Student: The target is general odorant-binding protein 83a from Agrilus, or possibly one domain of it.

Target sequence: MTTVTYFVAAVLLFCYYTNTNALLENYPPPEVLEYLKPYHTICTEKIGVSDDEVKNYKIEDNSEKMMCYMRCLGLESKWLTPDNKLQIDYIMETRLDSIADLVKNIVDNCKDVPDGTHECEKAYNLHKCAAKIEPERWFLP

The starting minibinder, 72 residues long: SLEAQLRIVQGQLAIVEEKMRRLREQLAVYQASPYVKDEEIRGVEERIRQLQGLADFLRALIEMLREEIAAS

Modelled complex:
Amino acid sequence: MTTVTYFVAAVLLFCYYTNTNALLENYPPPEVLEYLKPYHTICTEKIGVSDDEVKNYKIEDNSEKMMCYMRCLGLESKWLTPDNKLQIDYIMETRLDSIADLVKNIVDNCKDVPDGTHECEKAYNLHKCAAKIEPERWFLP
Amino acid sequence: SLEAQLRIVQGQLAIVEEKMRRLREQLAVYQASPYVKDEEIRGVEERIRQLQGLADFLRALIEMLREEIAAS
């Protein structure tokens, strides 16, 4: 066995190591970003939220503007009805395959979040729950 | 054998090159997105840079193997 043979084996192990770290680095999937883009565009305009405010958003921010941005996303996507009901059958039927497990986990754990007192608060409570259940995969579109 | 080693390294280079191609497509979508964080974009850029370095190394190893085969 030559020195080159040992070197090739070491390189193959290094290639394997670098390739096995790809799962979390490939998130969010591009198809999910494209799916959400129309809702982002509509709701940033309607609510008056900038792209930077969305990009830099932290879930501890419970301002009315940000809560209502989240409700706008829910209404435009038809995930929420105007009376703040989560459309579970629709969500499960229309979810993208690449995030099907993520969506199921969020629905199963977050469907019973409180309505709150403000009309936009339930949408915020849903996103806050999602961020708690899926801290590595949750993001604000 | 050296020929078998060459084929293995060539296969790895092809895998690395395909992964870089997919990452460059992903990067283009991320850069066009209004809500992907800069740190996620930089993470993909860094991964492409790492894979490019690995591809360059594998190309050099392929040349070394070809020279050893030719000399044998």

Where is the site?

Tutor: It runs along the target's largely helical N-terminal region and takes in its C-terminal tail. Every structure and binding verdict here comes from computation, not experiment. We compare each variant with the incumbent, the best design so far. The starting design has no reliable placement on the target, so its contacts are unknown.

Student: What does Q5Y do in the binder's first helix?

Tutor: Predicted binding is essentially unchanged. With tyrosine the placement is still uncertain, and the starting design remains the incumbent.

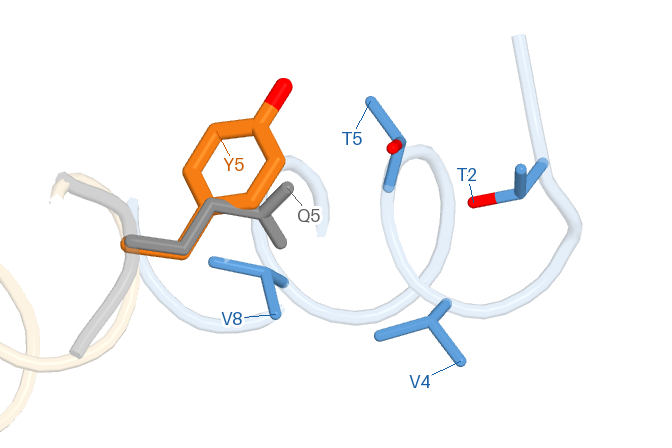
Q5Y is shown with target Thr2, Val4, Thr5 and Val8, with the old side chain gray, the new one orange and target residues blue. Here and below, any dashes link polar atoms that lie close in one sampled model; some don't hold up in repeat predictions, and the text doesn't count them.

Student: And K37Y, in the loop between the binder's helices?

Tutor: This variant is a poorer predicted binder. Neither lysine nor tyrosine has trustworthy contacts that could explain why.

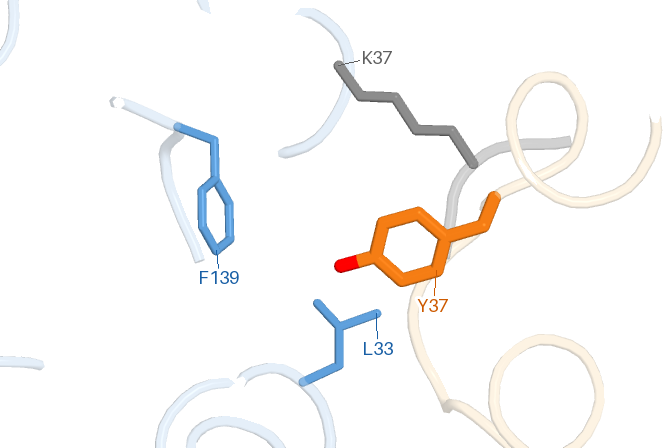
K37Y appears with target Leu33 and Phe139, the old binder overlaid on the new pose.

Student: Suppose we combine Q5G and V29Q in the first helix with E40D in the second?

Tutor: Together they are predicted to diminish binding, and the placement stays unresolved. Glycine and aspartate tend to weaken helices, which may contribute.

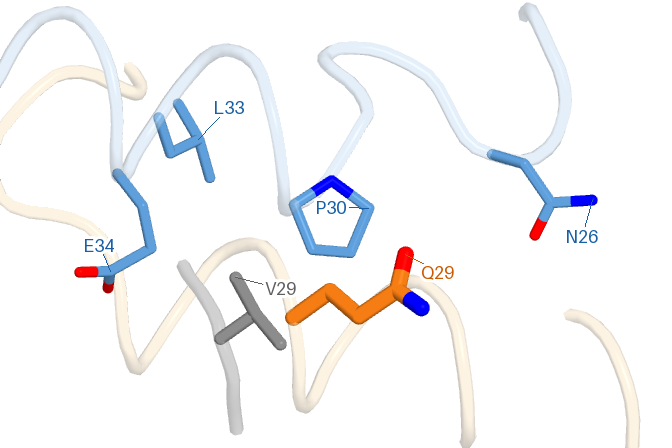
V29Q is drawn with target Asn26, Pro30, Leu33 and Glu34.

Student: How about Q5P and Q26K in the first helix, with P34N in the loop?

Tutor: That gives a poorer predicted binder, again with no dependable placement. Proline could disturb the start of the helix, but its effect cannot be separated from the others.

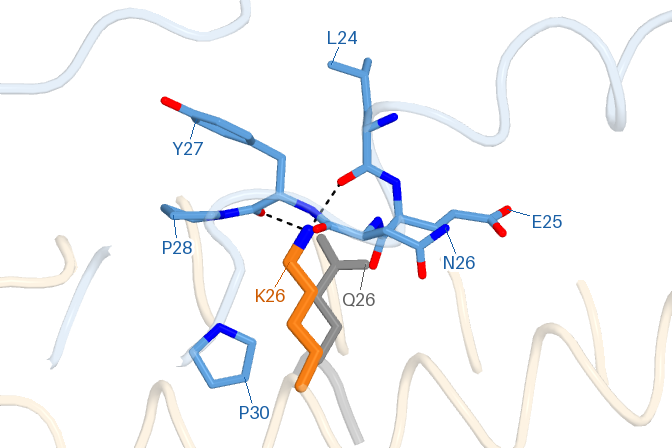
Q26K appears with target Leu24 through Pro28, and Pro30.

Student: What about Q12M, replacing a polar side chain in the first helix?

Tutor: It is predicted to boost binding greatly, and this variant becomes the incumbent. The binder now has a well-defined position, with Met12 against target Ala10, Val11 and Phe14. A flexible, nonpolar side chain probably suits that greasy patch better than glutamine, whose amide is costly to bury without hydrogen-bond partners.

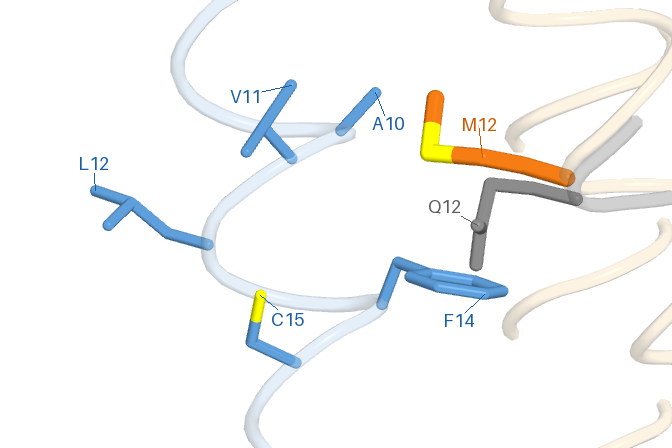
Q12M is shown with target Ala10, Val11, Leu12, Phe14 and Cys15.

Student: With Met12 carried forward, binder Lys37 just grazes target Lys55. What does K37I do?

Tutor: It is predicted to destabilize the complex severely, and the binder can no longer be placed reliably. So faint a contact hardly explains this, though branched, nonpolar isoleucine may suit the loop poorly.

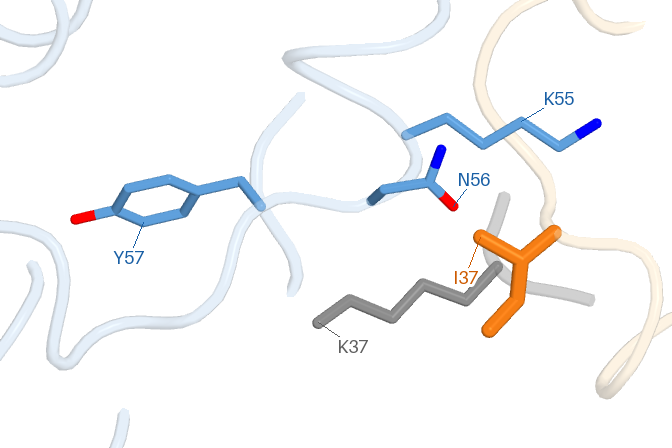
K37I appears with target Lys55, Asn56 and Tyr57.

Student: What do I8L, Y35L and V36D replace, and how do they fare together?

Tutor: Ile8, in the binder's first helix, rests on target Phe7. In the loop, Tyr35 hydrogen-bonds to the backbone of target Leu33 and Lys37, and lies against both, along with His40, Phe139 and Pro141. Binder Val36 also meets target Leu33. The variant is a far poorer predicted binder, with no settled placement. Losing the ring and putting a charge beside a leucine are plausible causes, but no mutation is isolated.

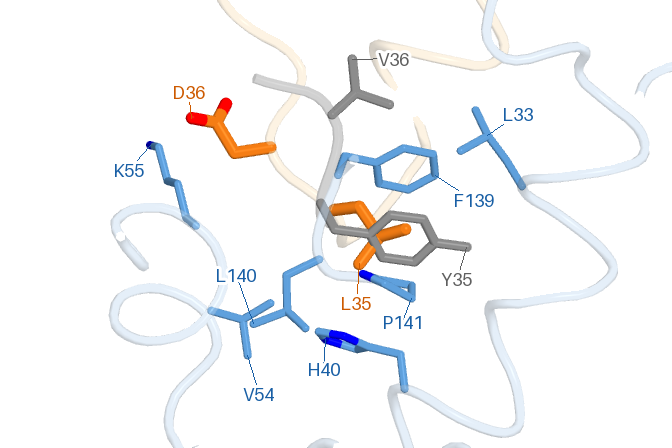
Y35L and V36D are drawn with target residues including Leu33, His40, Phe139 and Pro141.

Student: Leu61, in the binder's second helix, leans on target Tyr6. What happens with L61N?

Tutor: Predicted binding holds about level, so the incumbent stays. Asn61 still meets target Tyr6, although binder Leu54 loses contact with target Tyr17. This spot may be exposed enough to accept a neutral polar group.

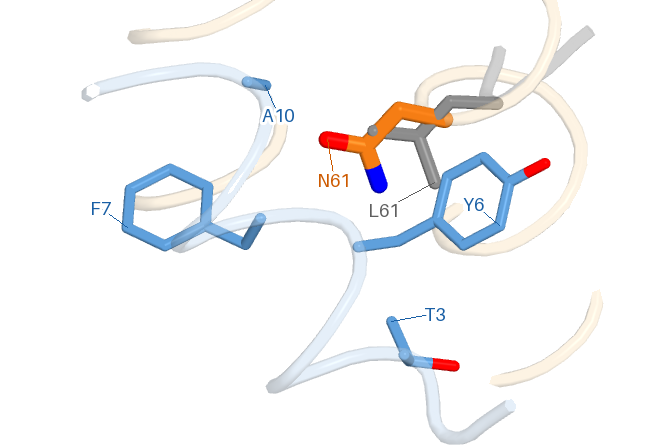
L61N is shown with target Thr3, Tyr6, Phe7 and Ala10.

Student: Asp38 starts that helix and forms a salt bridge with target Lys55. What about D38G?

Tutor: The mutation is predicted to diminish binding. Gly38 makes no lasting target contact, and binder Tyr35 stops packing against target Lys37. Removing the charge pair and loosening the backbone beside the loop could both matter.

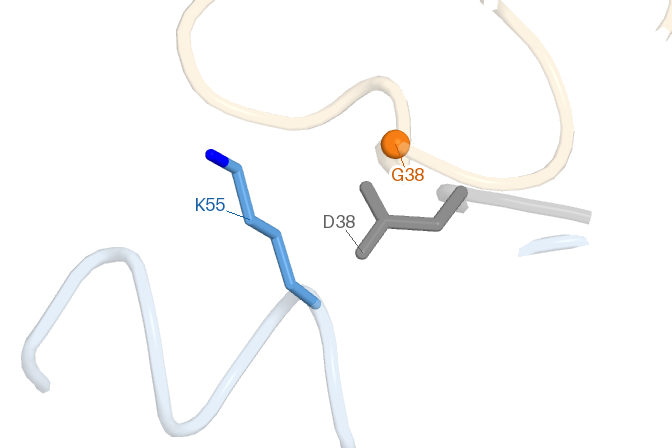
D38G appears with target Lys55.

Student: And Y35R alone, where the binder's tyrosine sits among target Leu33, Lys37, His40, Phe139 and Pro141?

Tutor: The result is a much poorer predicted binder. Arg35 keeps the hydrogen bond to target Leu33 and still touches Lys37, His40 and Pro141, but loses the bond to Lys37 and the packing against Leu33 and Phe139. A positive charge probably fits badly in a partly nonpolar niche bordered by lysine.

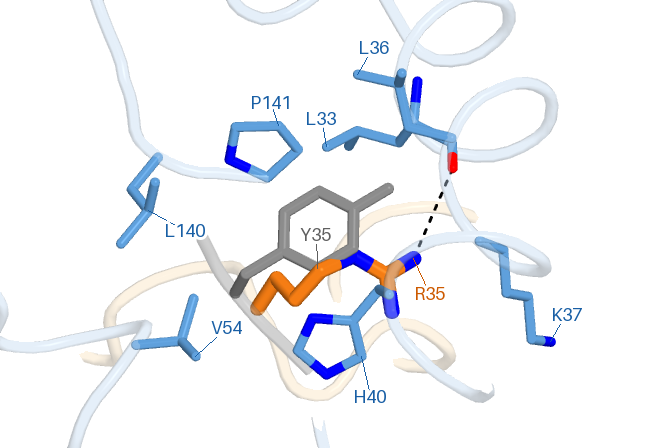
Y35R is drawn with target residues including Leu33, Lys37, His40 and Pro141.

Student: Binder Arg42, in the second helix, has no persistent target contact. Does reversing its charge with R42E matter?

Tutor: It makes little predicted difference and is not kept. Glu42 finds no regular partner on the target either, which is presumably why both charges are tolerated.

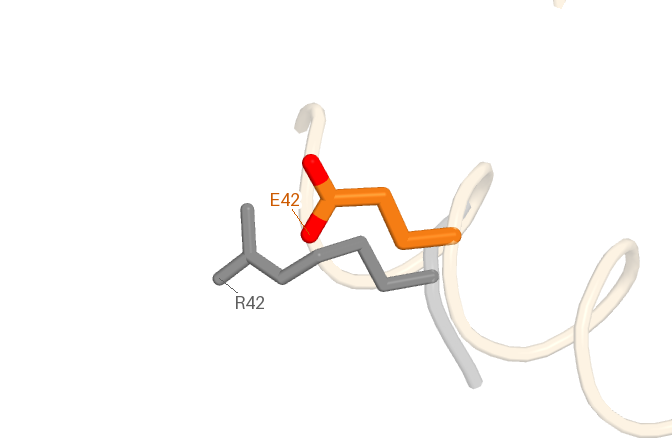
R42E is shown with no target residue near enough to draw.

Student: Binder Met12 touches target Ala10, Val11 and Phe14, binder Val29 touches target Pro30, and binder Pro34 touches target His40 and Asp51. What of M12E, V29D and P34K together?

Tutor: They are predicted to destabilize the complex greatly, leaving its arrangement uncertain. Each puts a charge where a nonpolar side chain packs. Glutamate facing the hydrophobic patch is a natural suspect, given Q12M, but the blame may be shared.

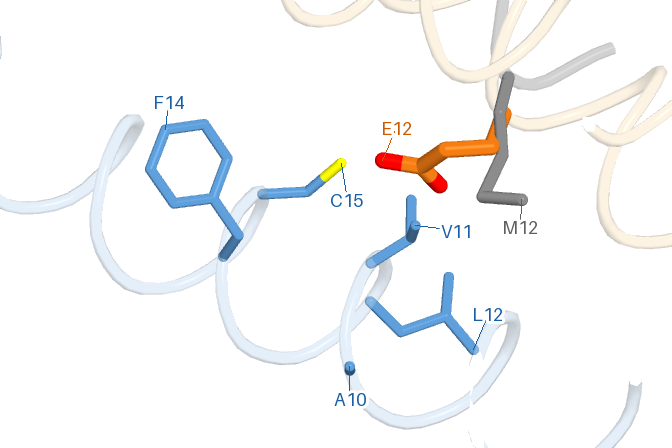
M12E appears with target Ala10, Val11, Leu12, Phe14 and Cys15.

Student: How about F57Y, L61R and E68D along the second helix?

Tutor: In the incumbent, Phe57 covers target Tyr6, Ala9, Ala10 and Leu13, Leu61 meets target Tyr6, and Glu68 hydrogen-bonds to target Thr3. The combination is predicted to diminish binding. Tyr57 retains only Ala10 and Leu13, while Arg61 and Asp68 merely brush the old partners. Binder Leu2 picks up target Thr3, but binder Leu65 loses it, and binder Leu54 loses target Tyr17. Added polarity and a shorter acid seem to loosen this face, though their separate effects are unknown.

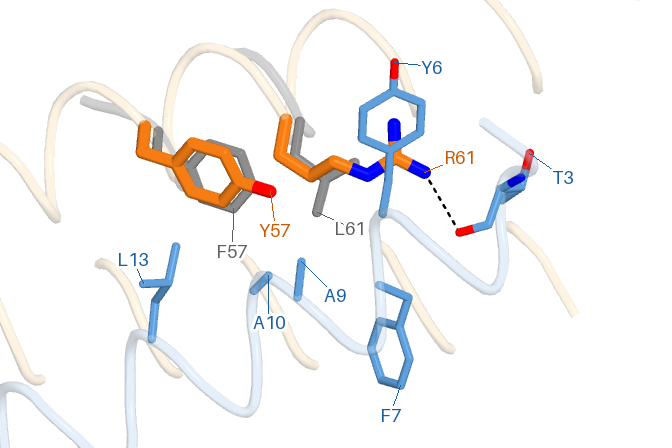
F57Y and L61R are shown with target Thr3, Tyr6, Phe7, Ala9, Ala10 and Leu13.

Student: What about Y35M, replacing the loop tyrosine that packs in that niche and hydrogen-bonds to target Leu33 and Lys37?

Tutor: This is a better predicted binder, so Met35 joins Met12 in the incumbent. The hydrogen bonds disappear, and methionine nestles against target Leu33, Leu36, Lys37, His40 and Pro141, with Leu36 a new partner. Since arginine keeps a hydrogen bond yet fares badly, adaptable nonpolar packing appears to matter more here.

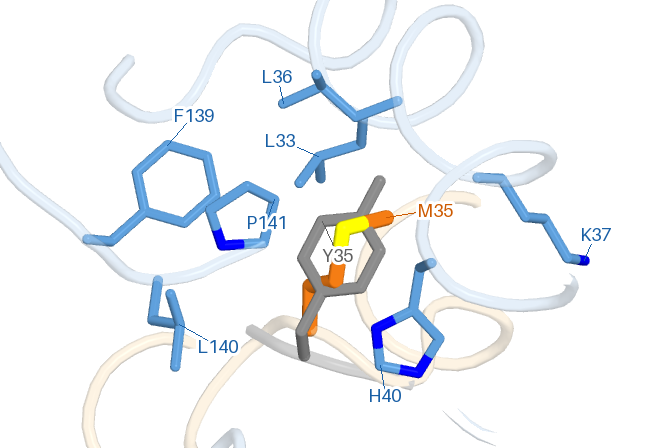
Y35M is drawn with target residues including Leu33, Leu36, Lys37, His40 and Pro141.

Student: Binder Leu2, Lys37 and Glu40 only skim target Thr3, Lys55 and Pro28, respectively. What do L2E, K37R and E40D do?

Tutor: Predicted binding stays much the same, and the incumbent stands. Glu2 in the first helix and Asp40 in the second have no consistent target contacts, while Arg37 in the loop grazes target Lys55 and Trp138. Contacts this marginal probably contribute little.

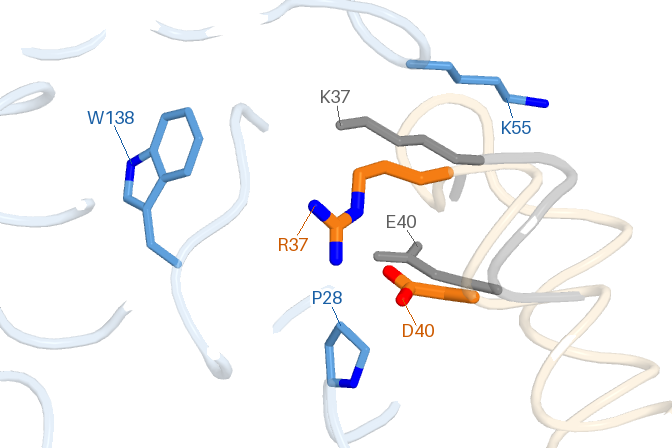
K37R and E40D appear with target Pro28, Lys55 and Trp138.

Student: Ala32, late in the binder's first helix, has no regular partner on the target. And A32S?

Tutor: It is roughly neutral for predicted binding, so alanine stays. Ser32 also lacks a partner, which may be why its hydroxyl matters little. Elsewhere binder Lys19 gains contact with target Thr18, without evident benefit.

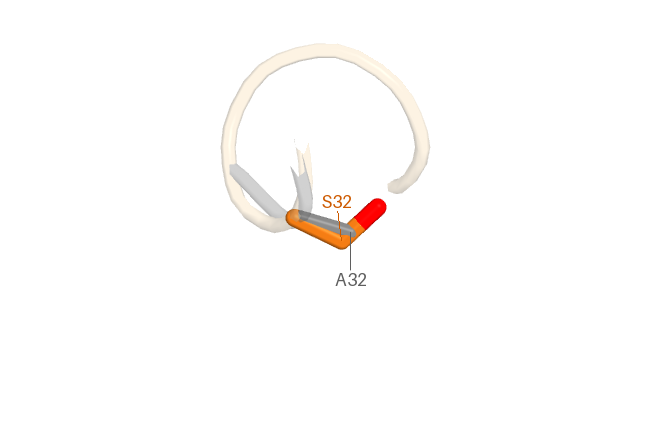
A32S is shown with no target residue close enough to include.

Student: Binder Gln5 lies against target Phe7, binder Pro34 meets target His40 and Asp51, and binder Glu40 brushes target Pro28. What happens with Q5M, P34G and E40K?

Tutor: They are predicted to stabilize the complex, and all are kept. Met5 stays on target Phe7, Gly34 lightly touches target Lys37, His40, Asp51, Val54 and Lys55, and Lys40 hydrogen-bonds to the backbone of target Leu24 and Tyr27. Binder Ala32 and Ser33 gain backbone hydrogen bonds to target Lys37. The salt bridge from binder Asp38 to target Lys55, missing in the preceding incumbent, returns.

Methionine may suit the aromatic ring, glycine may let the loop settle, and lysine can donate hydrogen bonds to carbonyls as glutamate cannot. The credit, however, belongs to the set.

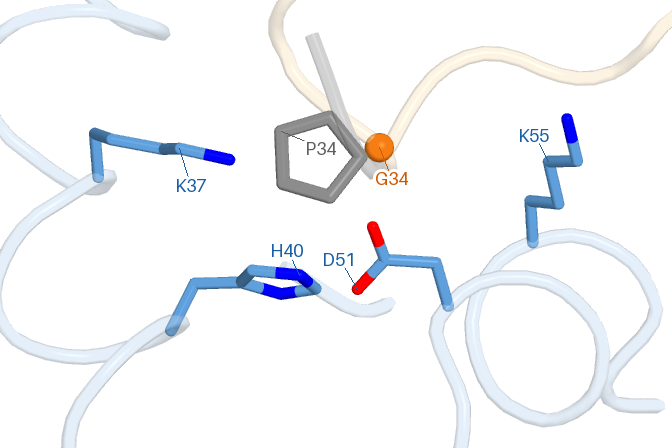
P34G is drawn with target Lys37, His40, Asp51 and Lys55.

Student: Which design is best overall?

Tutor: That one, carrying Q5M, Q12M, P34G, Y35M and E40K. It is a far better predicted binder than the start, with a confidently modelled interface.

Final sequence: SLEAMLRIVQGMLAIVEEKMRRLREQLAVYQASGMVKDEKIRGVEERIRQLQGLADFLRALIEMLREEIAAS

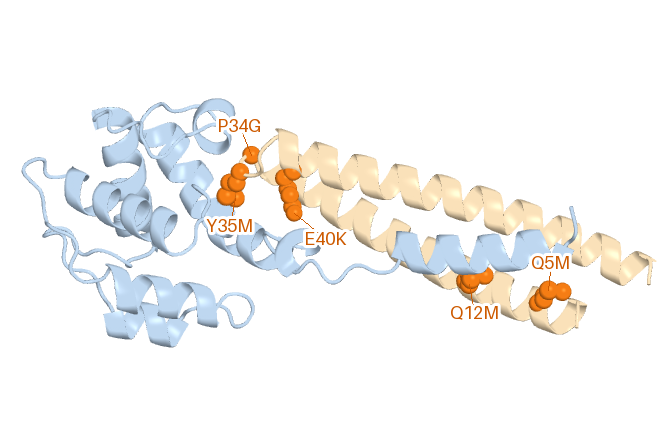
The whole final complex shows the target in pale blue and the binder in pale orange, with side chains that differ from the start as orange spheres.

Student: So what does this target want from a binder?

Tutor: The predictions favor a nonpolar face against its N-terminal helix. Binder Met12, on target Ala10, Val11 and Phe14, has the clearest support. In the model, binder Met5, Ile8 and Val9 gather around target Phe7, binder Ile15, Val16 and Leu54 cover target Phe14, and binder Phe57, Leu61 and Met64 meet target Tyr6.

In the binder's loop, they favor flexible, nonpolar methionine at position 35, reaching target Leu33, Leu36 and the C-terminal tail. Nearby they favor aspartate at 38 for target Lys55 and, as part of a combination, glycine at 34 and lysine at 40. Binder Gln26, Tyr30 and Arg47 add modelled hydrogen bonds to the target backbone, though no variant tests them individually.

They disfavor arginine at binder position 35, isoleucine or tyrosine at 37, and glycine at 38. Combined mutations also argue, less directly, against charges at packing positions such as 12, 29 and 36.